The target was a DUF3244 domain-containing protein from Bacteroidaceae.

Target sequence: MKPFLLGCLFALVCINAFGEEVNIELQKKEKEAGTRSLSFAPTATHDGNALYIYYEDYLLTNLQVTVKDLSGNTVYSNVIIVSYNQPYAFALNNVESGEYMLELSYENKSLYGYFYIIKH

Starting nanobody, numbered sequentially along the chain: QVQLQESGGGLVQPGGSLTLSCAASGYTSNIIAMGWFRQAPGKENEGVAAILLNVGFPTYADSVKGRFTISRDNAKDTVYLRMNSLKPEDTAIYYCASKVFNPGTFKLYFYWGQGTQVTVSS

Backbone model:
């Protein structure tokens, strides 16, 4: 293991520009009773510099990714493909420290979650 | 299993320029991002610049914007940090770093090199 500041092992804010990931808790906007799909839902994390979208199944196409500030302004929007073998990584341009909402839409489903950016 | 080798550090006068390079070896196809952080004596680590390899998108710390440029050479799995208008405050050990995805564990892992010294002094 390469030298890493020991005082920062358990504190996410002590990690540099490639800091440890913080999970973004995603919730469904609606629940579909009676449907048992084995499709995994995508998941998301951030490290203060970039966001990472994961999909733990073969392939998810046409995943719509939107990030909004709390005033409702869109600060990121894209349609992506994500697979088991590679997360999709992106960064937010010229954003202030604050709370943001991530929204993921795919296959008539929608997930959303809030996360906080601390700018250094 | 990714190994990173920095080079290009040295002594330079204020206002001068240096270019650091970082060559990645091993399982480089799963590298998601590469970048640089630095540590000055008596100070905490500071992120400097990073580039997302899938889209080539760079990010910078506010303290280096406009002076430093990160770039990559996809053919060589190498990233560069071109540092212009260097200040004494930029004196530090500069570490190349990477985030690498392991599909077997479904996690990103953080790797960094041994560092290269940059000293800005008159």
């Amino acid at each position: 293991m390469k030298p890493f500041l020991l005082g920062c092992l358990f504190a996410l804010v002590c990690i540099n520009a490639f800091g440890e990931e913080v999970n973004i808790e995603l919730q469904k906007k609606e629940k579909e009773a009676g449907t048992r799909s084995l499709s995994f839902a995508p998941t998301a994390t951030h490290d203060g510099n970039a966001l990472y979208i994961y999909y733990e199944d073969y392939l998810l196409t046409n995943l719509q990714v939107t990030v909004k500030d709390l005033s409702g302004n869109t600060v990121y929007s894209n349609v992506i493909i994500v697979s088991y073998n590679q997360p999709y990584a992106f960064a937010l341009n010229n954003v202030e420290s604050g709370e943001y909402m991530l929204e993921l839409s795919y296959e008539n489903k929608s997930l959303y979650g809030y996360f906080y950016i601390i700018k250094h | 299993q990714v190994q990173l080798q920095e080079s290009g550090g040295g002594l330079v006068q204020p206002g001068g320029s240096l270019t650091l390079s970082c060559a990645a070896s091993g399982y480089t196809s799963n590298i998601i991002a590469m970048g640089w952080f630095r540590q000055a004596p008596g100070k905490e680590n500071e992120g400097v610049a990073a580039i997302l390899l899938n889209v080539g998108f760079p990010t910078y710390a506010d303290s280096v914007k406009g002076r430093f440029t990160i770039s990559r050479d996809n053919a060589k799995d190498t990233v560069y940090l071109r540092m212009n208008s260097l200040k004494p405050e930029d004196t530090a050990i500069y570490y190349c770093a990477s985030k690498v995805f392991n599909p077997g564990t479904f996690k990103l892992y953080f790797y960094w090199g041994q560092g290269t010294q940059v000293t800005v002094s008159s």

All structures and binding effects here were computed rather than measured, and could be mistaken.

The first design combined Val55→Ile, Phe106→Pro and Phe110→Arg, and was predicted to bind far more loosely than the starting nanobody. In CDR3, Phe106 had rested against the target's Tyr54, Tyr55, Glu56 and Tyr84, and Phe110 against its Phe18; Val55 in CDR2 only grazed target Tyr88. Losing both rings may have hurt, but no reliable complex emerged to show it.

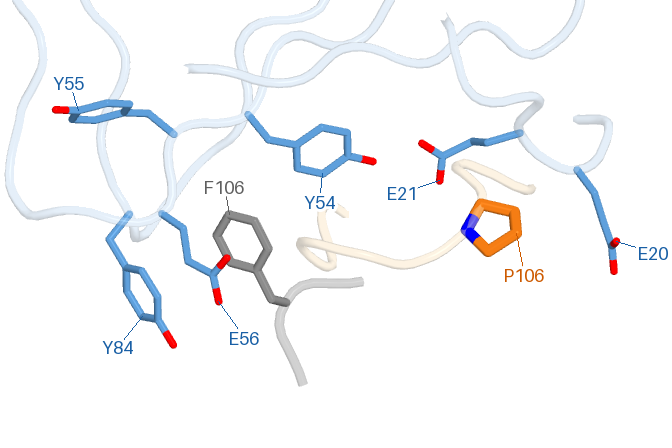
Phe106→Pro, overlaid on the parent's pose near target Tyr54, Glu56 and Tyr84, with the old side chain gray, the new one orange and target residues blue. Only one of the repeated predictions is pictured each time, with dashes for its possible hydrogen bonds; the discussion ignores those that don't recur across predictions.

Leu52→Met, Asn54→Val and Leu108→Trp made predicted binding much weaker, leaving the nanobody without a credible placement. In CDR2, Leu52 had packed against target Ala50, Ala89 and Phe90, while Asn54 hydrogen-bonded to the Ala89 backbone, which a valine side chain cannot do. Tryptophan may also have crowded the site Leu108 filled among target Glu21, Tyr52 and Tyr54.

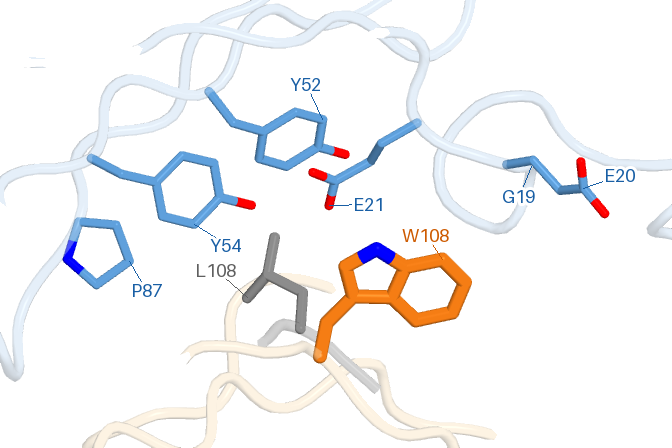
Leu108→Trp beside target Glu21, Tyr52 and Tyr54.

With Leu52→Ile, Phe101→Asn and Phe106→Ala, the nanobody was expected to bind far less tightly. Phe101 in CDR3 had lain across target Tyr54, Asn85, Gln86 and Pro87. The docking became uncertain, plausibly because small side chains could not cover the surface both rings had buried.

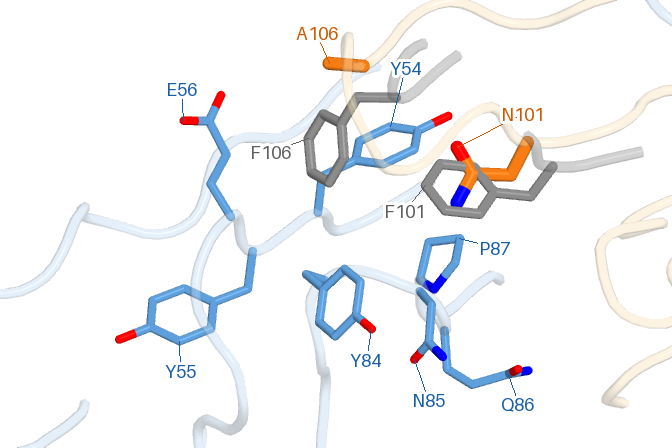
Phe101→Asn and Phe106→Ala near target Tyr54, Tyr84 and Pro87.

Where Ala33→Lys, Gly35→Glu and Phe106→Pro were made, predicted affinity climbed, and this design became the parent. In CDR1, Ala33 had packed on target Phe18; in a shifted pose, Lys33 formed a salt bridge with target Asp47 and hydrogen bonds to Asn49 and Tyr52. These probably outweighed both the like charge Glu35 brought near Asp47 and the smaller footprint of Pro106, which kept only Tyr54. The binder's Phe101 also gained target Tyr84, and Leu108 a backbone hydrogen bond to Glu21.

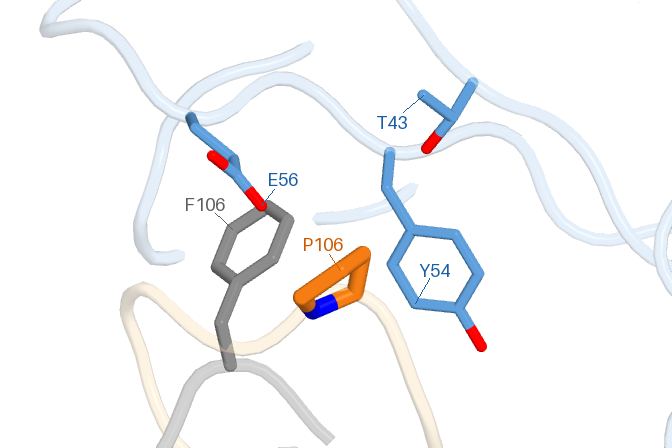
Phe106→Pro near target Tyr54 and Glu56, with the old binder overlaid on the new pose.

Ile32→Thr, Phe57→Leu and Thr59→Val lowered predicted affinity sharply. Ile32 in CDR1 had only brushed target Tyr52, Pro87 and Ala89, while in CDR2 Phe57 leaned on Ala91 and Asn93, and Thr59 on Asn49. Those modest contacts did not explain why no convincing complex remained.

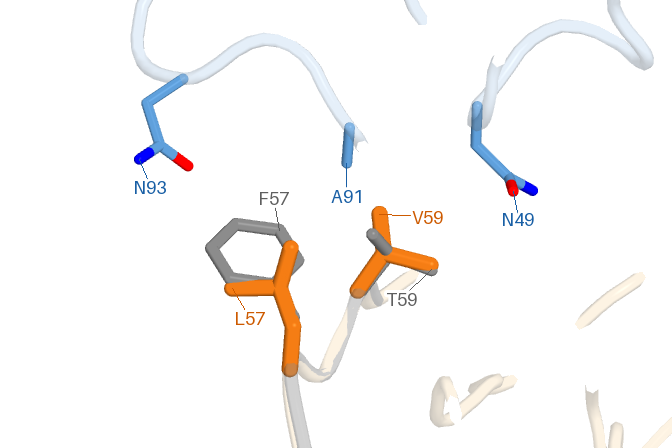
Phe57→Leu and Thr59→Val, overlaid on the parent's pose near target Asn49, Ala91 and Asn93.

Following Lys99→His and Phe101→Ser, computed binding was greatly reduced and the pose became unreliable. Lys99 in CDR3 had paired with target Asp47 and hydrogen-bonded to the Gly19 backbone. Histidine is shorter and mostly neutral, and serine offers little packing surface, so two anchors were probably lost together.

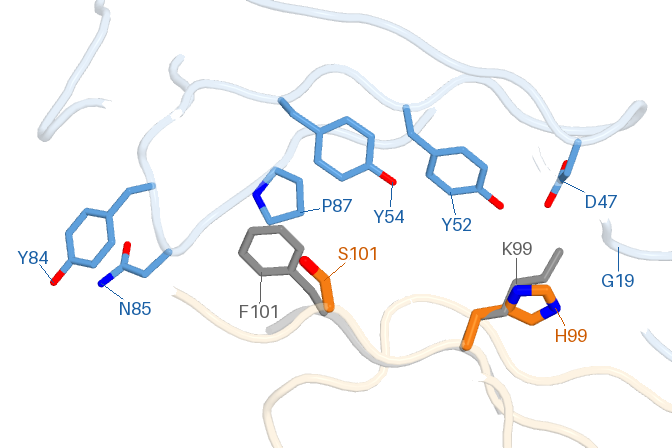
Lys99→His and Phe101→Ser, overlaid on the parent's pose near target Gly19, Asp47, Tyr54 and Pro87.

Next came Phe101→Tyr, Gly104→Ile and Phe110→Leu, giving a binder predicted to be about as tight as the parent, which was retained. Tyr101 kept the ring against target Tyr54, Asn85 and Pro87 and hydrogen-bonded to the Tyr84 backbone, whereas Ile104 lost the main-chain bond Gly104 had made to that residue. Leu110 settled on target Gly19, which Phe110 had scarcely reached. Gains and losses apparently cancelled.

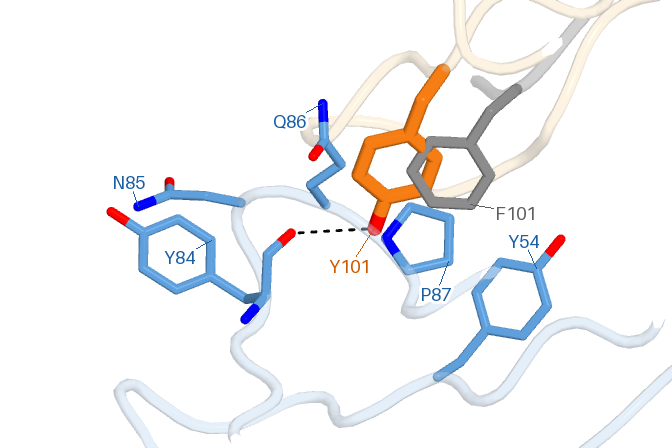
Phe101→Tyr among target Tyr54, Tyr84, Asn85, Gln86 and Pro87.

Gly104→Asp, Leu108→Phe and Phe110→Trp made modelled binding far weaker, with no dependable pose. An aromatic ring at 108 may again have been too large beside target Tyr52 and Tyr54, although aspartate could also have disturbed the backbone contact between position 104 and target Tyr84.

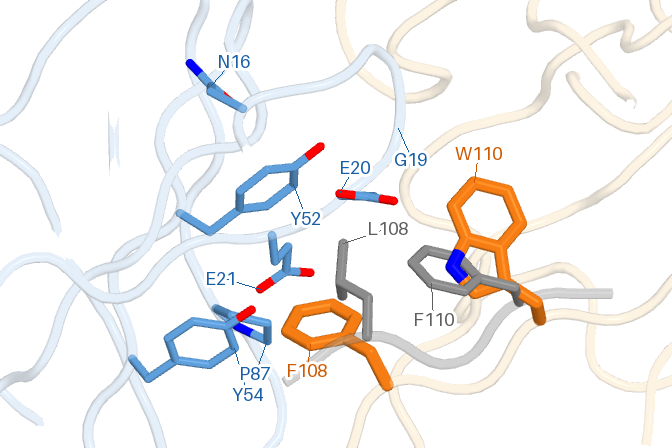
Leu108→Phe and Phe110→Trp near target Gly19, Glu21, Tyr52 and Tyr54.

Carrying Phe101→Val, Pro103→Val and Pro106→His, the nanobody was predicted to bind much more loosely. The prolines had touched target Asn85 and Tyr54, respectively, and may have stiffened CDR3. The complex was too uncertain to inspect, but losing the ring at 101 was again a likely contributor.

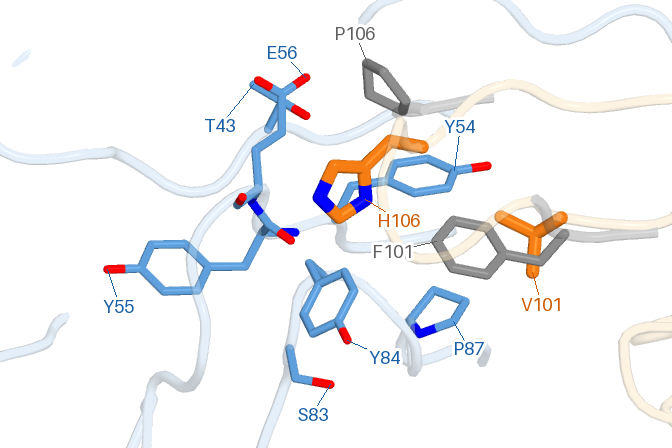
Phe101→Val and Pro106→His, overlaid on the parent's pose near target Tyr54, Tyr84 and Pro87.

Where Glu35→Gly, Pro106→Phe and Phe110→Asp were introduced, expected affinity fell steeply and no clear binding mode remained. The first two restored starting residues and removed the like charge near target Asp47. Asp110, however, put a carboxylate where phenylalanine had skimmed target Gly19 and Glu20, so repulsion was one possible cause.

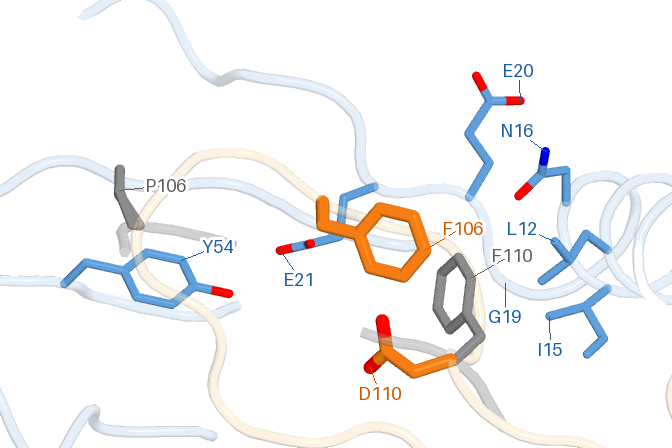
Pro106→Phe and Phe110→Asp, overlaid on the parent's pose near target Gly19, Glu20 and Tyr54.

Pro106→Lys, Lys107→Leu and Phe110→Trp also lowered predicted affinity greatly, with no trustworthy complex. The design gave up proline's packing on target Tyr54, removed a positive charge lying loosely near Glu21, and enlarged the ring beside Gly19. These light contacts did not identify a cause.

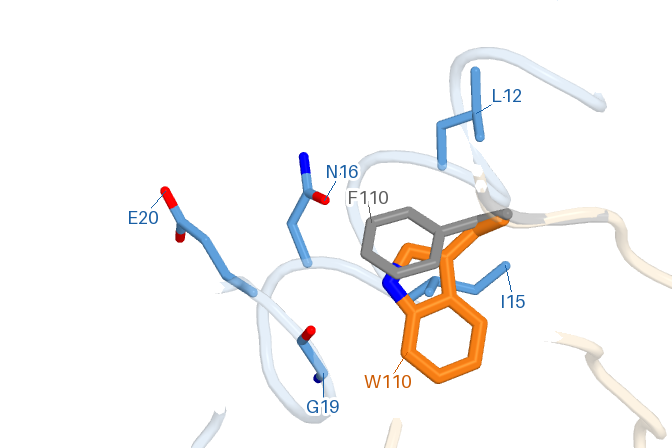
Phe110→Trp, overlaid on the parent's pose near target Asn16, Gly19 and Glu20.

Following Gly104→Arg, Leu108→Ile and Phe110→Asn, predicted binding was reduced. In a shifted pose, Ile108 kept leucine's packing partners and added target Pro87, but the backbone hydrogen bonds from 108 to Glu21 and from 104 to Tyr84 disappeared. Neither Arg104 nor Asn110 found a lasting partner, so little apparently made up for those losses.

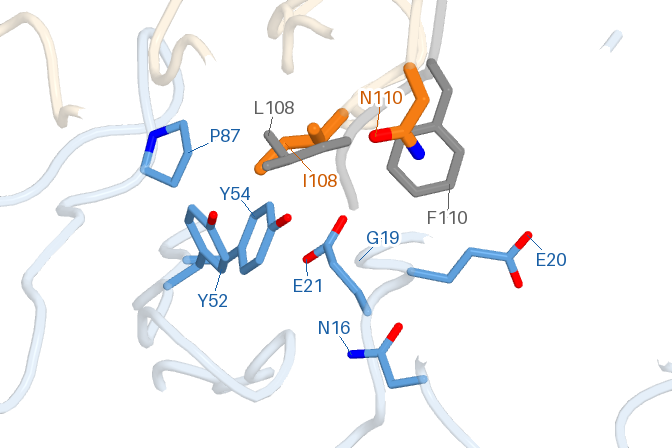
Leu108→Ile and Phe110→Asn near target Gly19, Glu21, Tyr52, Tyr54 and Pro87.

The design with Phe57→Leu, Lys99→Arg and Pro103→Ala was a tighter predicted binder and became the parent. Arg99 kept lysine's bonds to target Asp47 and Gly19 and also packed against both, as suits a broad guanidinium group. Ala103 reached target Tyr84 as well as Asn85, and the pose shifted, letting the binder's Thr59 hydrogen-bond to Asn49. Leu57 hardly met target Ala91 and Asn93, suggesting that the ring there was dispensable.

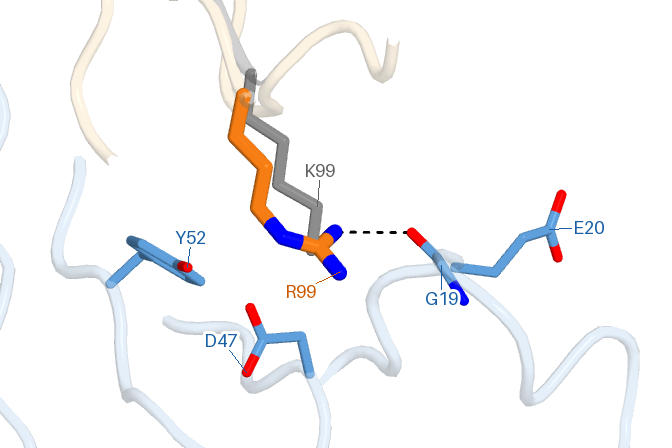
Lys99→Arg beside target Gly19, Glu20, Asp47 and Tyr52.

Gly104→Arg, Pro106→Tyr and Phe110→Tyr made computed binding much weaker. Tyr106 extended from target Tyr54 to Glu56 and Tyr84, hydrogen-bonding to the latter's backbone, and Tyr110 stayed on Gly19. But Arg104 lost glycine's main-chain bond, and the binder's Phe101 and Ala103 both came off Tyr84. The new ring may have gained its contacts at its neighbours' expense.

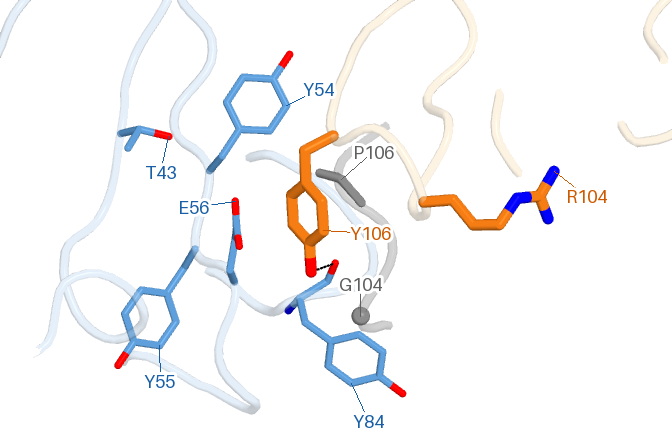
Pro106→Tyr and Gly104→Arg near target Tyr54, Glu56 and Tyr84.

With Thr59→Ile and Pro106→Thr, the nanobody was predicted to bind more tightly, and both replacements were kept. Ile59 traded a hydrogen bond to target Asn49 for packing against Phe18, Asn49 and His120, while Thr106 added Glu56 to the Tyr54 contact. The wider packing probably outweighed the loss of the binder's Asn45 contact with Phe18 and its Phe110 contact with Gly19.

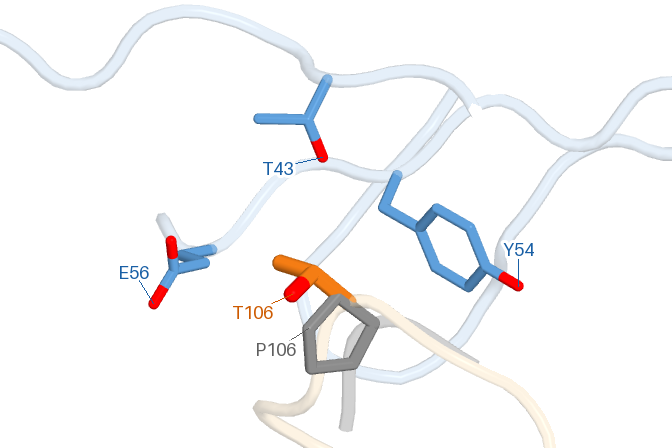
Pro106→Thr beside target Thr43, Tyr54 and Glu56.

Where Asn54→Gly, Phe101→Leu and Lys107→Arg were made, predicted affinity dropped a long way, and the nanobody could not be placed reliably. The binder's Asn54 and Lys107 had been only marginally engaged, so suspicion fell on Leu101, which was hydrophobic but lacked a flat face for target Tyr54, Tyr84 and Pro87.

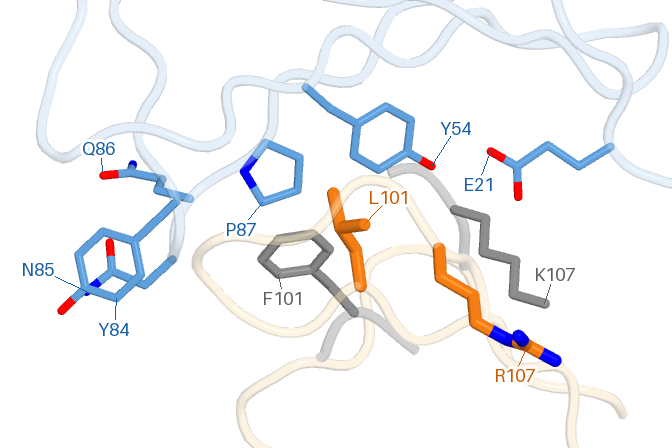
Phe101→Leu and Lys107→Arg, overlaid on the parent's pose near target Glu21, Tyr54, Tyr84 and Pro87.

The best design overall carried Ala33→Lys, Gly35→Glu, Phe57→Leu, Thr59→Ile, Lys99→Arg, Pro103→Ala and Phe106→Thr. It had a confidently modelled interface and was predicted to bind far better than the starting nanobody.

Final sequence: QVQLQESGGGLVQPGGSLTLSCAASGYTSNIIKMEWFRQAPGKENEGVAAILLNVGLPIYADSVKGRFTISRDNAKDTVYLRMNSLKPEDTAIYYCASRVFNAGTTKLYFYWGQGTQVTVSS

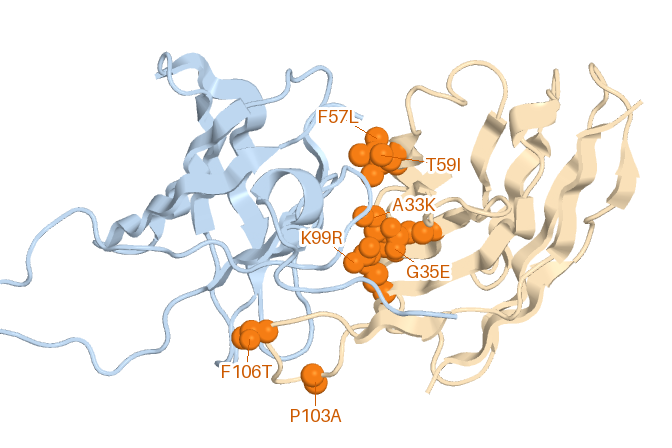
The final complex, with the target pale blue, the binder pale orange and side chains that differ from the start as orange spheres.

No replacement was tested alone, so the lessons rested on recurring patterns. The predictions favored long, positive side chains around target Asp47, supplied by Lys33 and Arg99, and an aromatic ring at 101 against target Tyr54, Tyr84, Asn85 and Pro87. They favored leucine at 108 beside target Tyr52 and Tyr54, leucine at 52 against Ala50, Ala89 and Phe90, and isoleucine at 59 near Phe18 and His120. The best design also kept CDR3 compact beside Tyr84, with Ala103, Thr106 and a Gly104 that bonded backbone to backbone. Glu35 was tolerated near Asp47 but never shown to help.

The choices to avoid, each seen only in designs predicted to bind worse, were non-aromatic residues at 101, aromatic ones at 108, charged ones at 104, and charged residues or tryptophan at 110.